Scientist: Here is an archaeal metal-dependent repressor of the DtxR family, with a nanobody against it.

Target: MITEVEGKYIMAIYEAQMNGIVGIGPKKMAEIMNVKRPTAYEVLNKLAGMGYLKKDMGKYTLTEEGMALARRVVRNHRIIETMLYRMGIEADRACTIASRIQVNIEDDVVELICNRLGNPKECPHGRPIPEGVDK

Starting nanobody: QVQLVESGGGLVQAGGSLRLSCVVSGSTLGQYTLGWYRQAPGKQRELVAAINPFDITKYVDSVKGRFTISKDNAKKTVYLQMNSLKPEDTADYFCNLRHWINPGYNVWGQGTQVTVSS

Computed backbone of the complex, before any changes:
């Protein structure tokens, strides 16, 4: 199980790839996370040691397992965000709450929620909801 | 506390140019997608231009080729260069800073008025 902070690192690399950017190095990650470069390096190497990232030419990219994890975390976030929004919670607040839950909710629970929402394709902020595995 | 202060608005004739500035205090820029939005009287606030932490930009179609967003990380300032201005560009222009990874966190400036006369 990864931490909320580690989930943010995974999401950053995922979002970079969705924007055509191949990998993130420790300097850029430290800027994005607002931490010192050694701190970012430590987290990136931990995630690489867990098999979620690979290091190539000083940048970290998602492995196959890392991409699967990233898609799951992003999907969980956007489905929870959509549920909260439809229950009357303002979109930015729903996003903030979902960020705290996204690594701590079981995937089968998220899929039940998604089904009850009518299988939405976008979150309230207009971002695509990654497709689930075996749907 | 993160705060945004816009400047550079004013009255300009159609076809003219303005440069808007937004000074960010209380943070560096690297965590954020920075954006310019505008709101005309009686209308919804709309995105005009945005720049993400990797300097990838996006623009609403009505301003493409005329407006340019840029930033200066050392000065903690984001800019909107507005060329070939049209009367329909008349609006209050707002700077926005939105955390790239946790986009529920965002901050708005108070805005600067741009008026484009015929």

Numbering sequentially along each chain, how does the nanobody sit?

Colleague: The structures and binding effects here are all computed estimates, never measurements. In CDR2, Phe54 nestles among the target's Ala16, Ile21, Ile24, Lys28 and Ile32. In CDR3, Trp100 and Ile101 lie along the helix carrying target Ala12, while Arg98 and Asn106 make polar bonds to target Asp92. This design is our first reference.

Scientist: CDR1's Thr28 only grazes target Asn34. Does T28D tighten or loosen binding?

Colleague: Neither, by the prediction. Aspartate grazes Asn34 too, so this position probably contributes little.

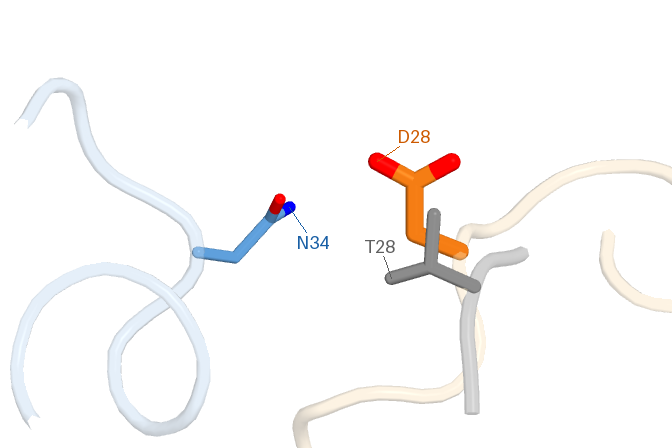
T28D beside target Asn34, with the old side chain gray, the new one orange and the target blue. In every panel, a dashed line is a polar contact in that particular model; the text counts only contacts that most of the models share.

Scientist: Ile56 rests on target Asn19 and Ile21, and Pro103 on target Cys95 and Arg127. Is I56K+P103D worth keeping?

Colleague: Not especially; predicted binding barely changes. Lys56 loses Ile21. Asp103 forms a salt bridge with Arg127 but sits near the target's negative Glu81, so gains and costs may cancel.

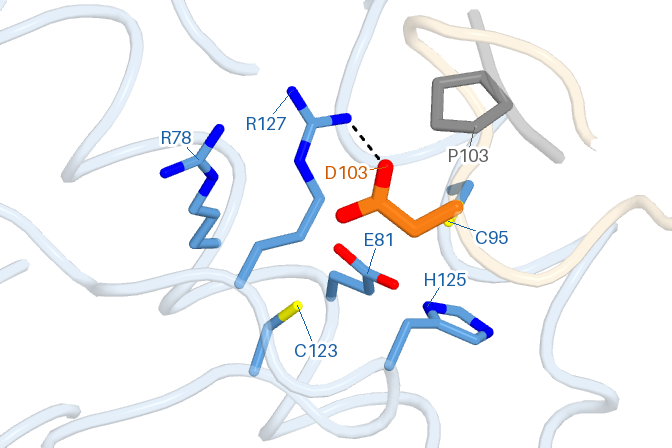
P103D with target Glu81, Cys95, His125 and Arg127.

Scientist: Evaluate T28D+I56L, at the same Asn34 and Asn19/Ile21 contacts.

Colleague: No discernible effect on predicted affinity. Asp28 has no steady partner, and Leu56 keeps the hydrophobic contact with Ile21, as suits a conservative swap.

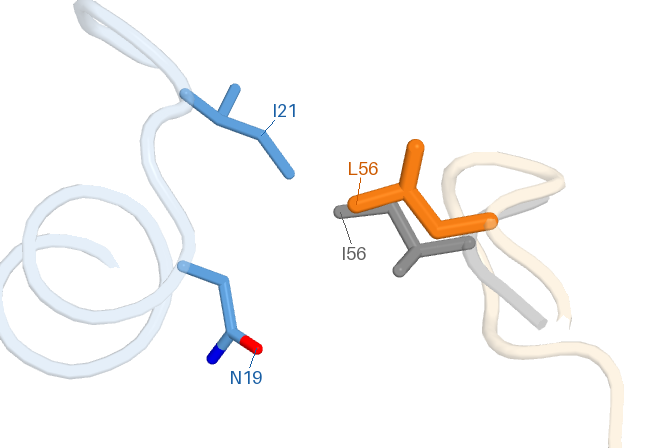
I56L with target Asn19 and Ile21.

Scientist: Pro53's backbone hydrogen-bonds to target Lys28, and Trp100 covers target Ala12, Glu15, Ala16 and Ile32. With P53Q+W100A, gain, loss or no real change?

Colleague: No real change is predicted. Ala100 makes no lasting contact, but Gln53 keeps the backbone bond, Gln53 and Ile101 reach Ile32, and Phe54 reaches Glu15. Neighbours may be covering for the missing ring.

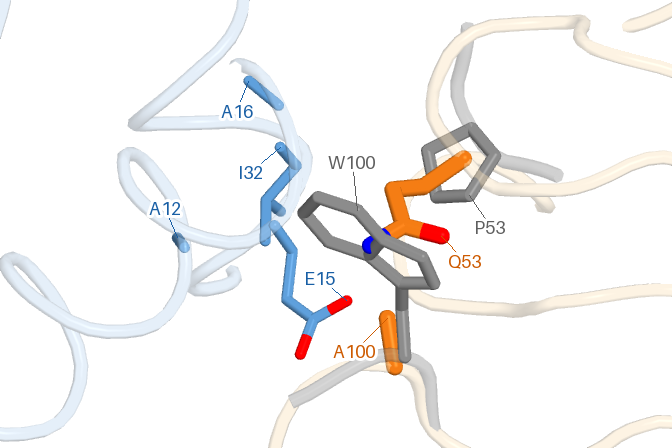
W100A and P53Q with target Ala12, Glu15, Ala16 and Ile32.

Scientist: Gln31 touches target Asn34, and Asn102 hydrogen-bonds to target Ser99. Tighter or looser with Q31P+N102G?

Colleague: Looser, in the model. Pro31 adds contact with target Ile32, but Gly102 cannot make the side-chain bond, and Arg98 loses its salt bridge to Asp92. Those polar losses could explain it.

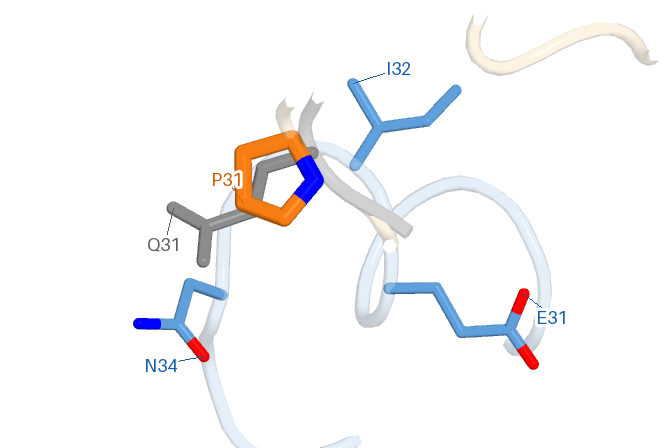
Q31P with target Glu31, Ile32 and Asn34.

Scientist: Would you keep P53T+G104R? Pro53 has its Lys28 bond, and Gly104 skims target Asp92, Cys95 and Thr96.

Colleague: No, predicted binding declines. Thr53 retains the bond and Arg104 leans on Asp92, but Trp100 comes away from Glu15 and Ala16. Added bulk at 104 may displace CDR3, though either swap could be responsible.

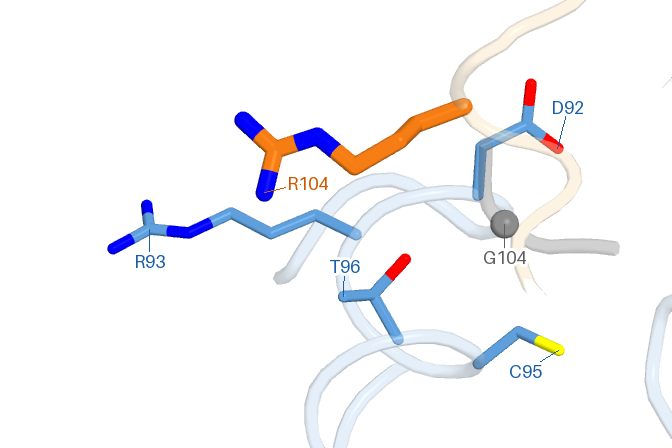
G104R with target Asp92, Arg93, Cys95 and Thr96.

Scientist: Ile101 contacts target Lys8 and Ala12, and Gly104 lies by the Asp92 helix. What does I101Y+G104N do to affinity?

Colleague: Predicted affinity decreases. Tyr101 trades Ala12 for target Ser99 and a hydrogen bond to target Gln102, while Asn104 only brushes the surface. Trp100 again leaves Glu15 and Ala16, suggesting a less snug loop.

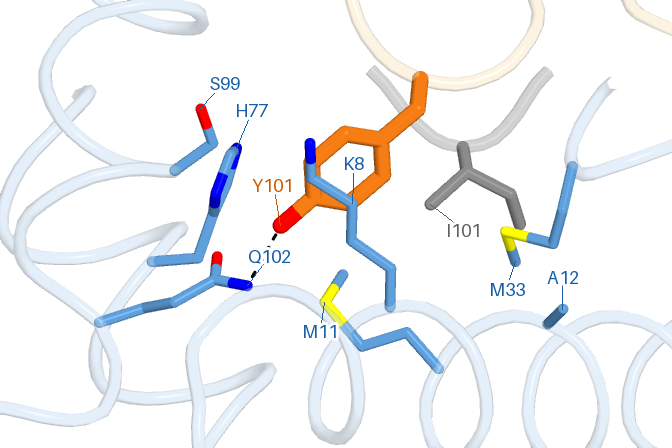
I101Y with target Lys8, Ala12, Ser99 and Gln102.

Scientist: Gly30 grazes target Glu31 and Ile32. Say we combine G30M+G104S, again changing the glycine near Thr96. Gain or loss?

Colleague: A predicted loss. Met30 reaches Glu31 and Ser104 hydrogen-bonds to Thr96, but Trp100, Ile101 and Pro103 lose Ala16, Ala12 and Arg127 respectively. The new bonds apparently don't repay the disturbed fit.

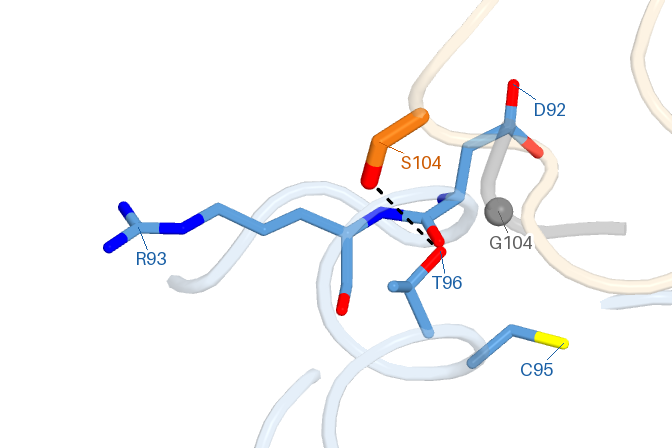
G104S with target Asp92, Arg93, Cys95 and Thr96.

Scientist: Arg98 pairs with target Asp92, which Gly104 skims. Does R98Y+G104K tighten or loosen things?

Colleague: It loosens them, going by the prediction. Tyr98 finds no stable partner, and Lys104 touches Asp92 without replacing the salt bridge. Phe54 also loses Ile21 and Lys28. Both swaps plausibly cost something.

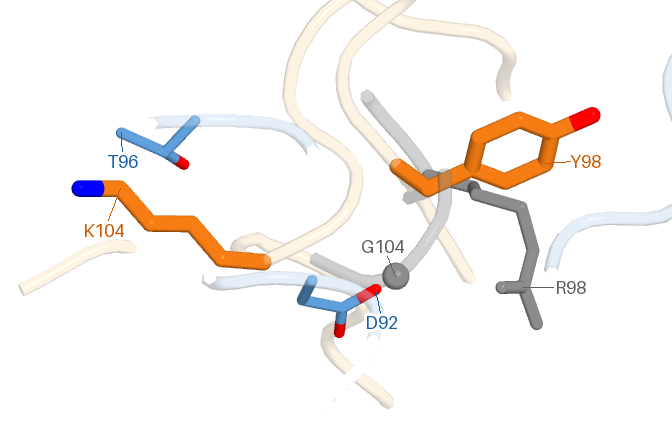
G104K and R98Y with target Asp92 and Thr96, the old binder laid onto the new pose.

Scientist: Asn102 has that bond to target Ser99. Is N102D worth adopting?

Colleague: Yes, predicted binding improves, and this variant becomes the reference. Asp102 keeps the same bond, so the contacts don't explain the gain. Negative charge may suit a spot near the target's Lys8.

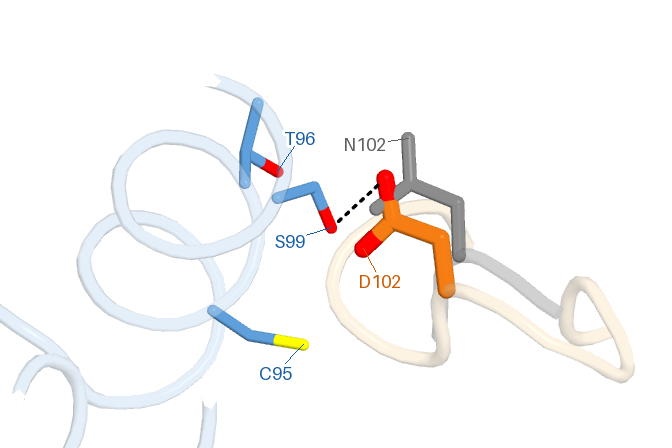
N102D with target Cys95, Thr96 and Ser99.

Scientist: In this reference Trp100 rests on target Glu15, and Gly104 still skims Asp92, Cys95 and Thr96. Evaluate W100K+G104V.

Colleague: Predicted affinity falls sharply, and the model cannot place the binder reliably, so there are no contacts to read. Branched valine may strain a turn that depends on glycine, but the lysine's share is unknown.

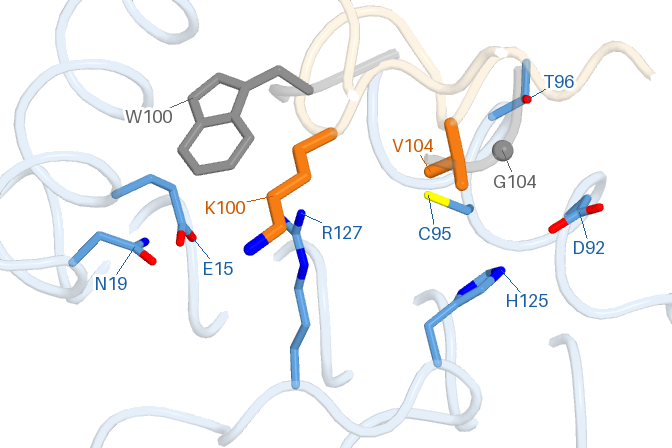
W100K and G104V laid onto the earlier design's pose, with target Glu15, Asp92, Cys95 and Thr96.

Scientist: Next to Trp100 on Glu15, Ile101 now meets target Met11, Ala12 and Met33. Gain or loss from W100G+I101F?

Colleague: A large predicted loss, again without a trustworthy binding position. Alanine was tolerated at 100 alongside P53Q, so losing the ring seems an incomplete explanation. Glycine's flexibility or crowding by Phe101 may matter.

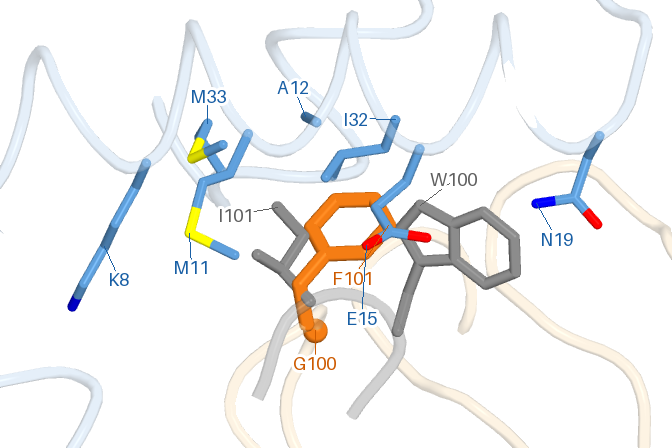
I101F and W100G with target Met11, Ala12, Glu15 and Met33.

Scientist: Gln31 touches target Asn34, and Pro103 target Cys95. Tighter or looser with Q31P+P103R?

Colleague: Looser, as modelled. Pro31 shifts to Ile32 and Arg103 adds target His125, but Asp102's Ser99 bond and Ile101's Ala12 contact go. Arginine may be unwelcome near target Arg127, though Q31P has now featured in both this decline and an earlier one.

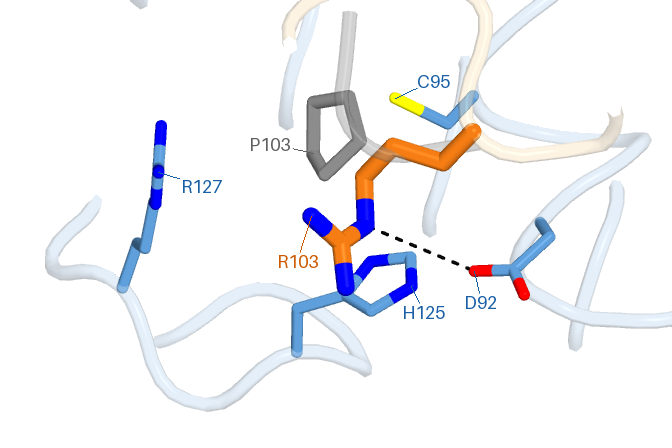
P103R with target Asp92, Cys95, His125 and Arg127.

Scientist: Would W100F+P103Y be worth keeping, given Trp100 on Glu15 and Pro103 on Cys95?

Colleague: Yes, predicted binding improves, and both swaps join the reference. Phe100 keeps Glu15, while Tyr103 spans Cys95, His125 and Arg127, a surface that should suit a flat aromatic ring. Asp102 exchanges its Ser99 bond for a salt bridge with target Lys8. Neither swap can take sole credit.

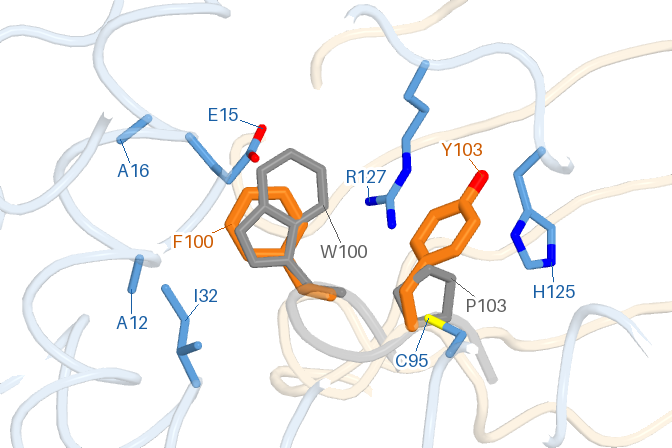
W100F and P103Y with target Glu15, Ile32, Cys95, His125 and Arg127.

Scientist: Ile56 lies on target Asn19 and Ile21, and Tyr103 on the patch you just described. Evaluate I56Q+Y103F.

Colleague: Predicted affinity increases, making this the reference. Gln56 keeps Ile21 and hydrogen-bonds to Asn19's backbone. Phe103 retains all the tyrosine's partners, so the hydroxyl looks dispensable. The new bond is a plausible cause, though it isn't tested alone.

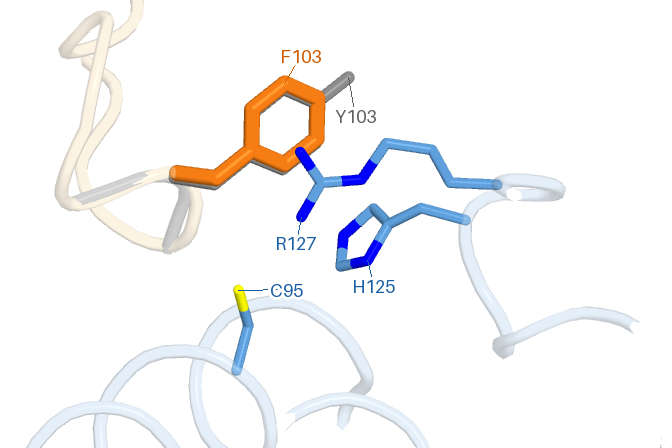
Y103F with target Cys95, His125 and Arg127.

Scientist: Gly30 remains near target Glu31 and Ile32, and Gly104 near Asp92, Cys95 and Thr96. Gain or loss with G30F+G104S?

Colleague: A large loss is predicted. Phe30 meets Glu31 and Ser104 bonds to Thr96, but the Asp102 bridge to Lys8 and Gln31's contact with Asn34 disappear. Filling these glycine positions may push the loops out of register.

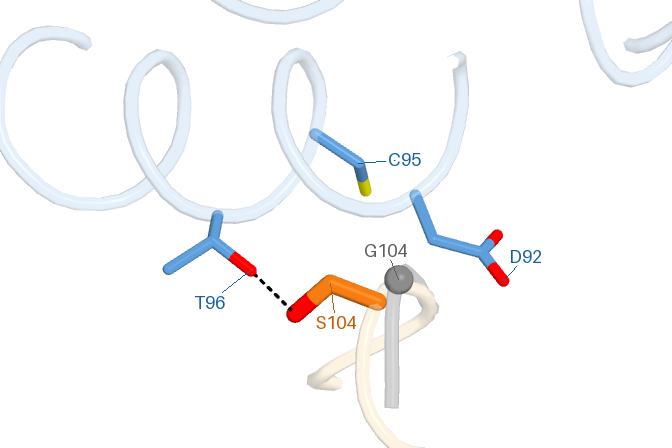
G104S with target Asp92, Cys95 and Thr96.

Scientist: Gln56 holds target Asn19 and Ile21, while His99 just brushes target Ile32. Does Q56T+H99F tighten or loosen binding?

Colleague: It is predicted to loosen it. Threonine seems too short for the backbone bond, and Phe99 has no steady contact. Asp102 also loses its Lys8 bridge, and Phe103 leaves Cys95.

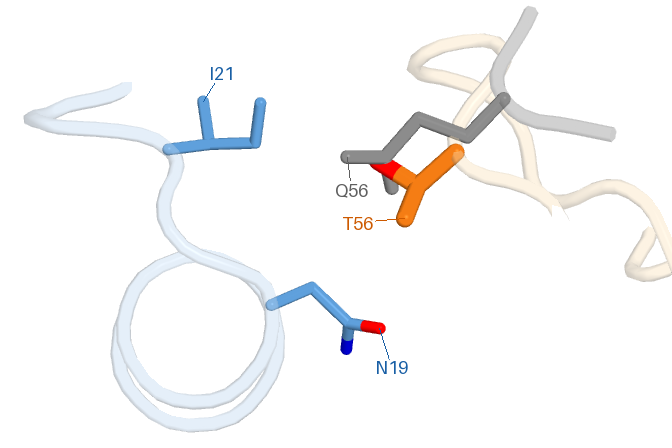
Q56T with target Asn19 and Ile21.

Scientist: Pro53 still bonds to target Lys28, and Gly104 still skims the Asp92 helix. Is P53M+G104I worth keeping?

Colleague: No, predicted binding declines steeply. Met53 keeps the bond and adds target Ile32, and Ile104 touches Cys95, but the whole binder shifts and Phe54 loses Ile24 and Lys28. Bulk at 104 is a likely suspect, given the other variants there.

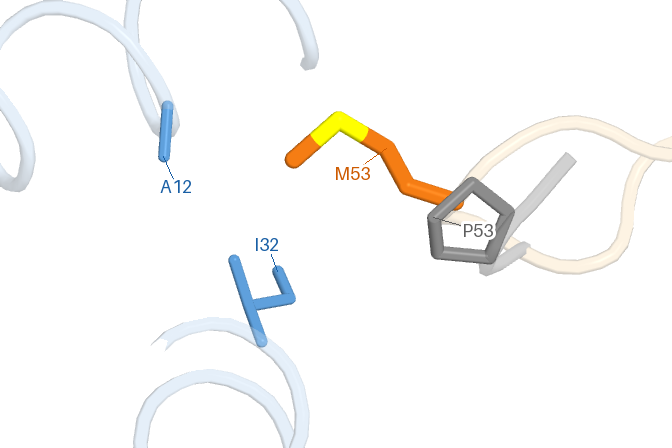
P53M with target Ala12 and Ile32.

Scientist: Which design comes out best overall?

Colleague: The one carrying I56Q+W100F+N102D+P103F. It is predicted to bind far better than the start, with a confidently modelled interface.

Final nanobody: QVQLVESGGGLVQAGGSLRLSCVVSGSTLGQYTLGWYRQAPGKQRELVAAINPFDQTKYVDSVKGRFTISKDNAKKTVYLQMNSLKPEDTADYFCNLRHFIDFGYNVWGQGTQVTVSS

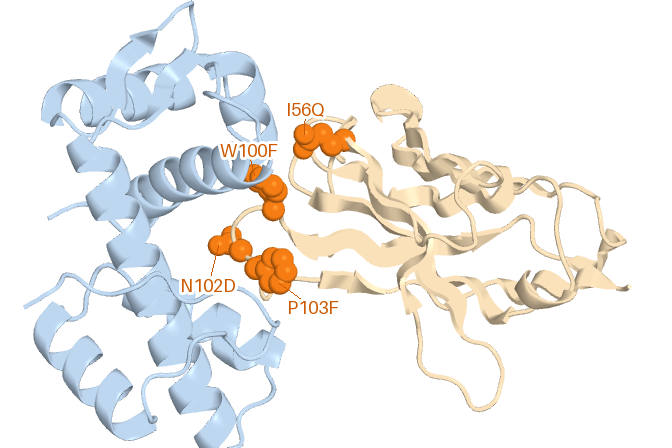
The whole final complex, with the target pale blue, the binder pale orange and the side chains that differ from the start as orange spheres.

Scientist: So what does this target want from a binder?

Colleague: The predictions favor hydrophobic contacts bordered by well-placed polar ones. Phe54 fills the patch around target Ile21, Ile24 and Ile32, Phe100 lies on target Glu15 and Ile32, and aliphatic Ile101 meets target Lys8 and Ala12. Position 103 does best with an aromatic ring against target Cys95, His125 and Arg127. Around these, the favored design has Gln56 long enough to reach target Asn19's backbone, negative Asp102 facing target Lys8, and Arg98 and Asn106 holding target Asp92. Only N102D shows its predicted benefit in isolation.

Above all, the predictions favor leaving Gly104 alone: every variant replacing it fares worse, though each carries a second swap. With the same caveat, they disfavor bulk at 30, proline at 31, aromatics at 101, and giving up Arg98's salt bridge.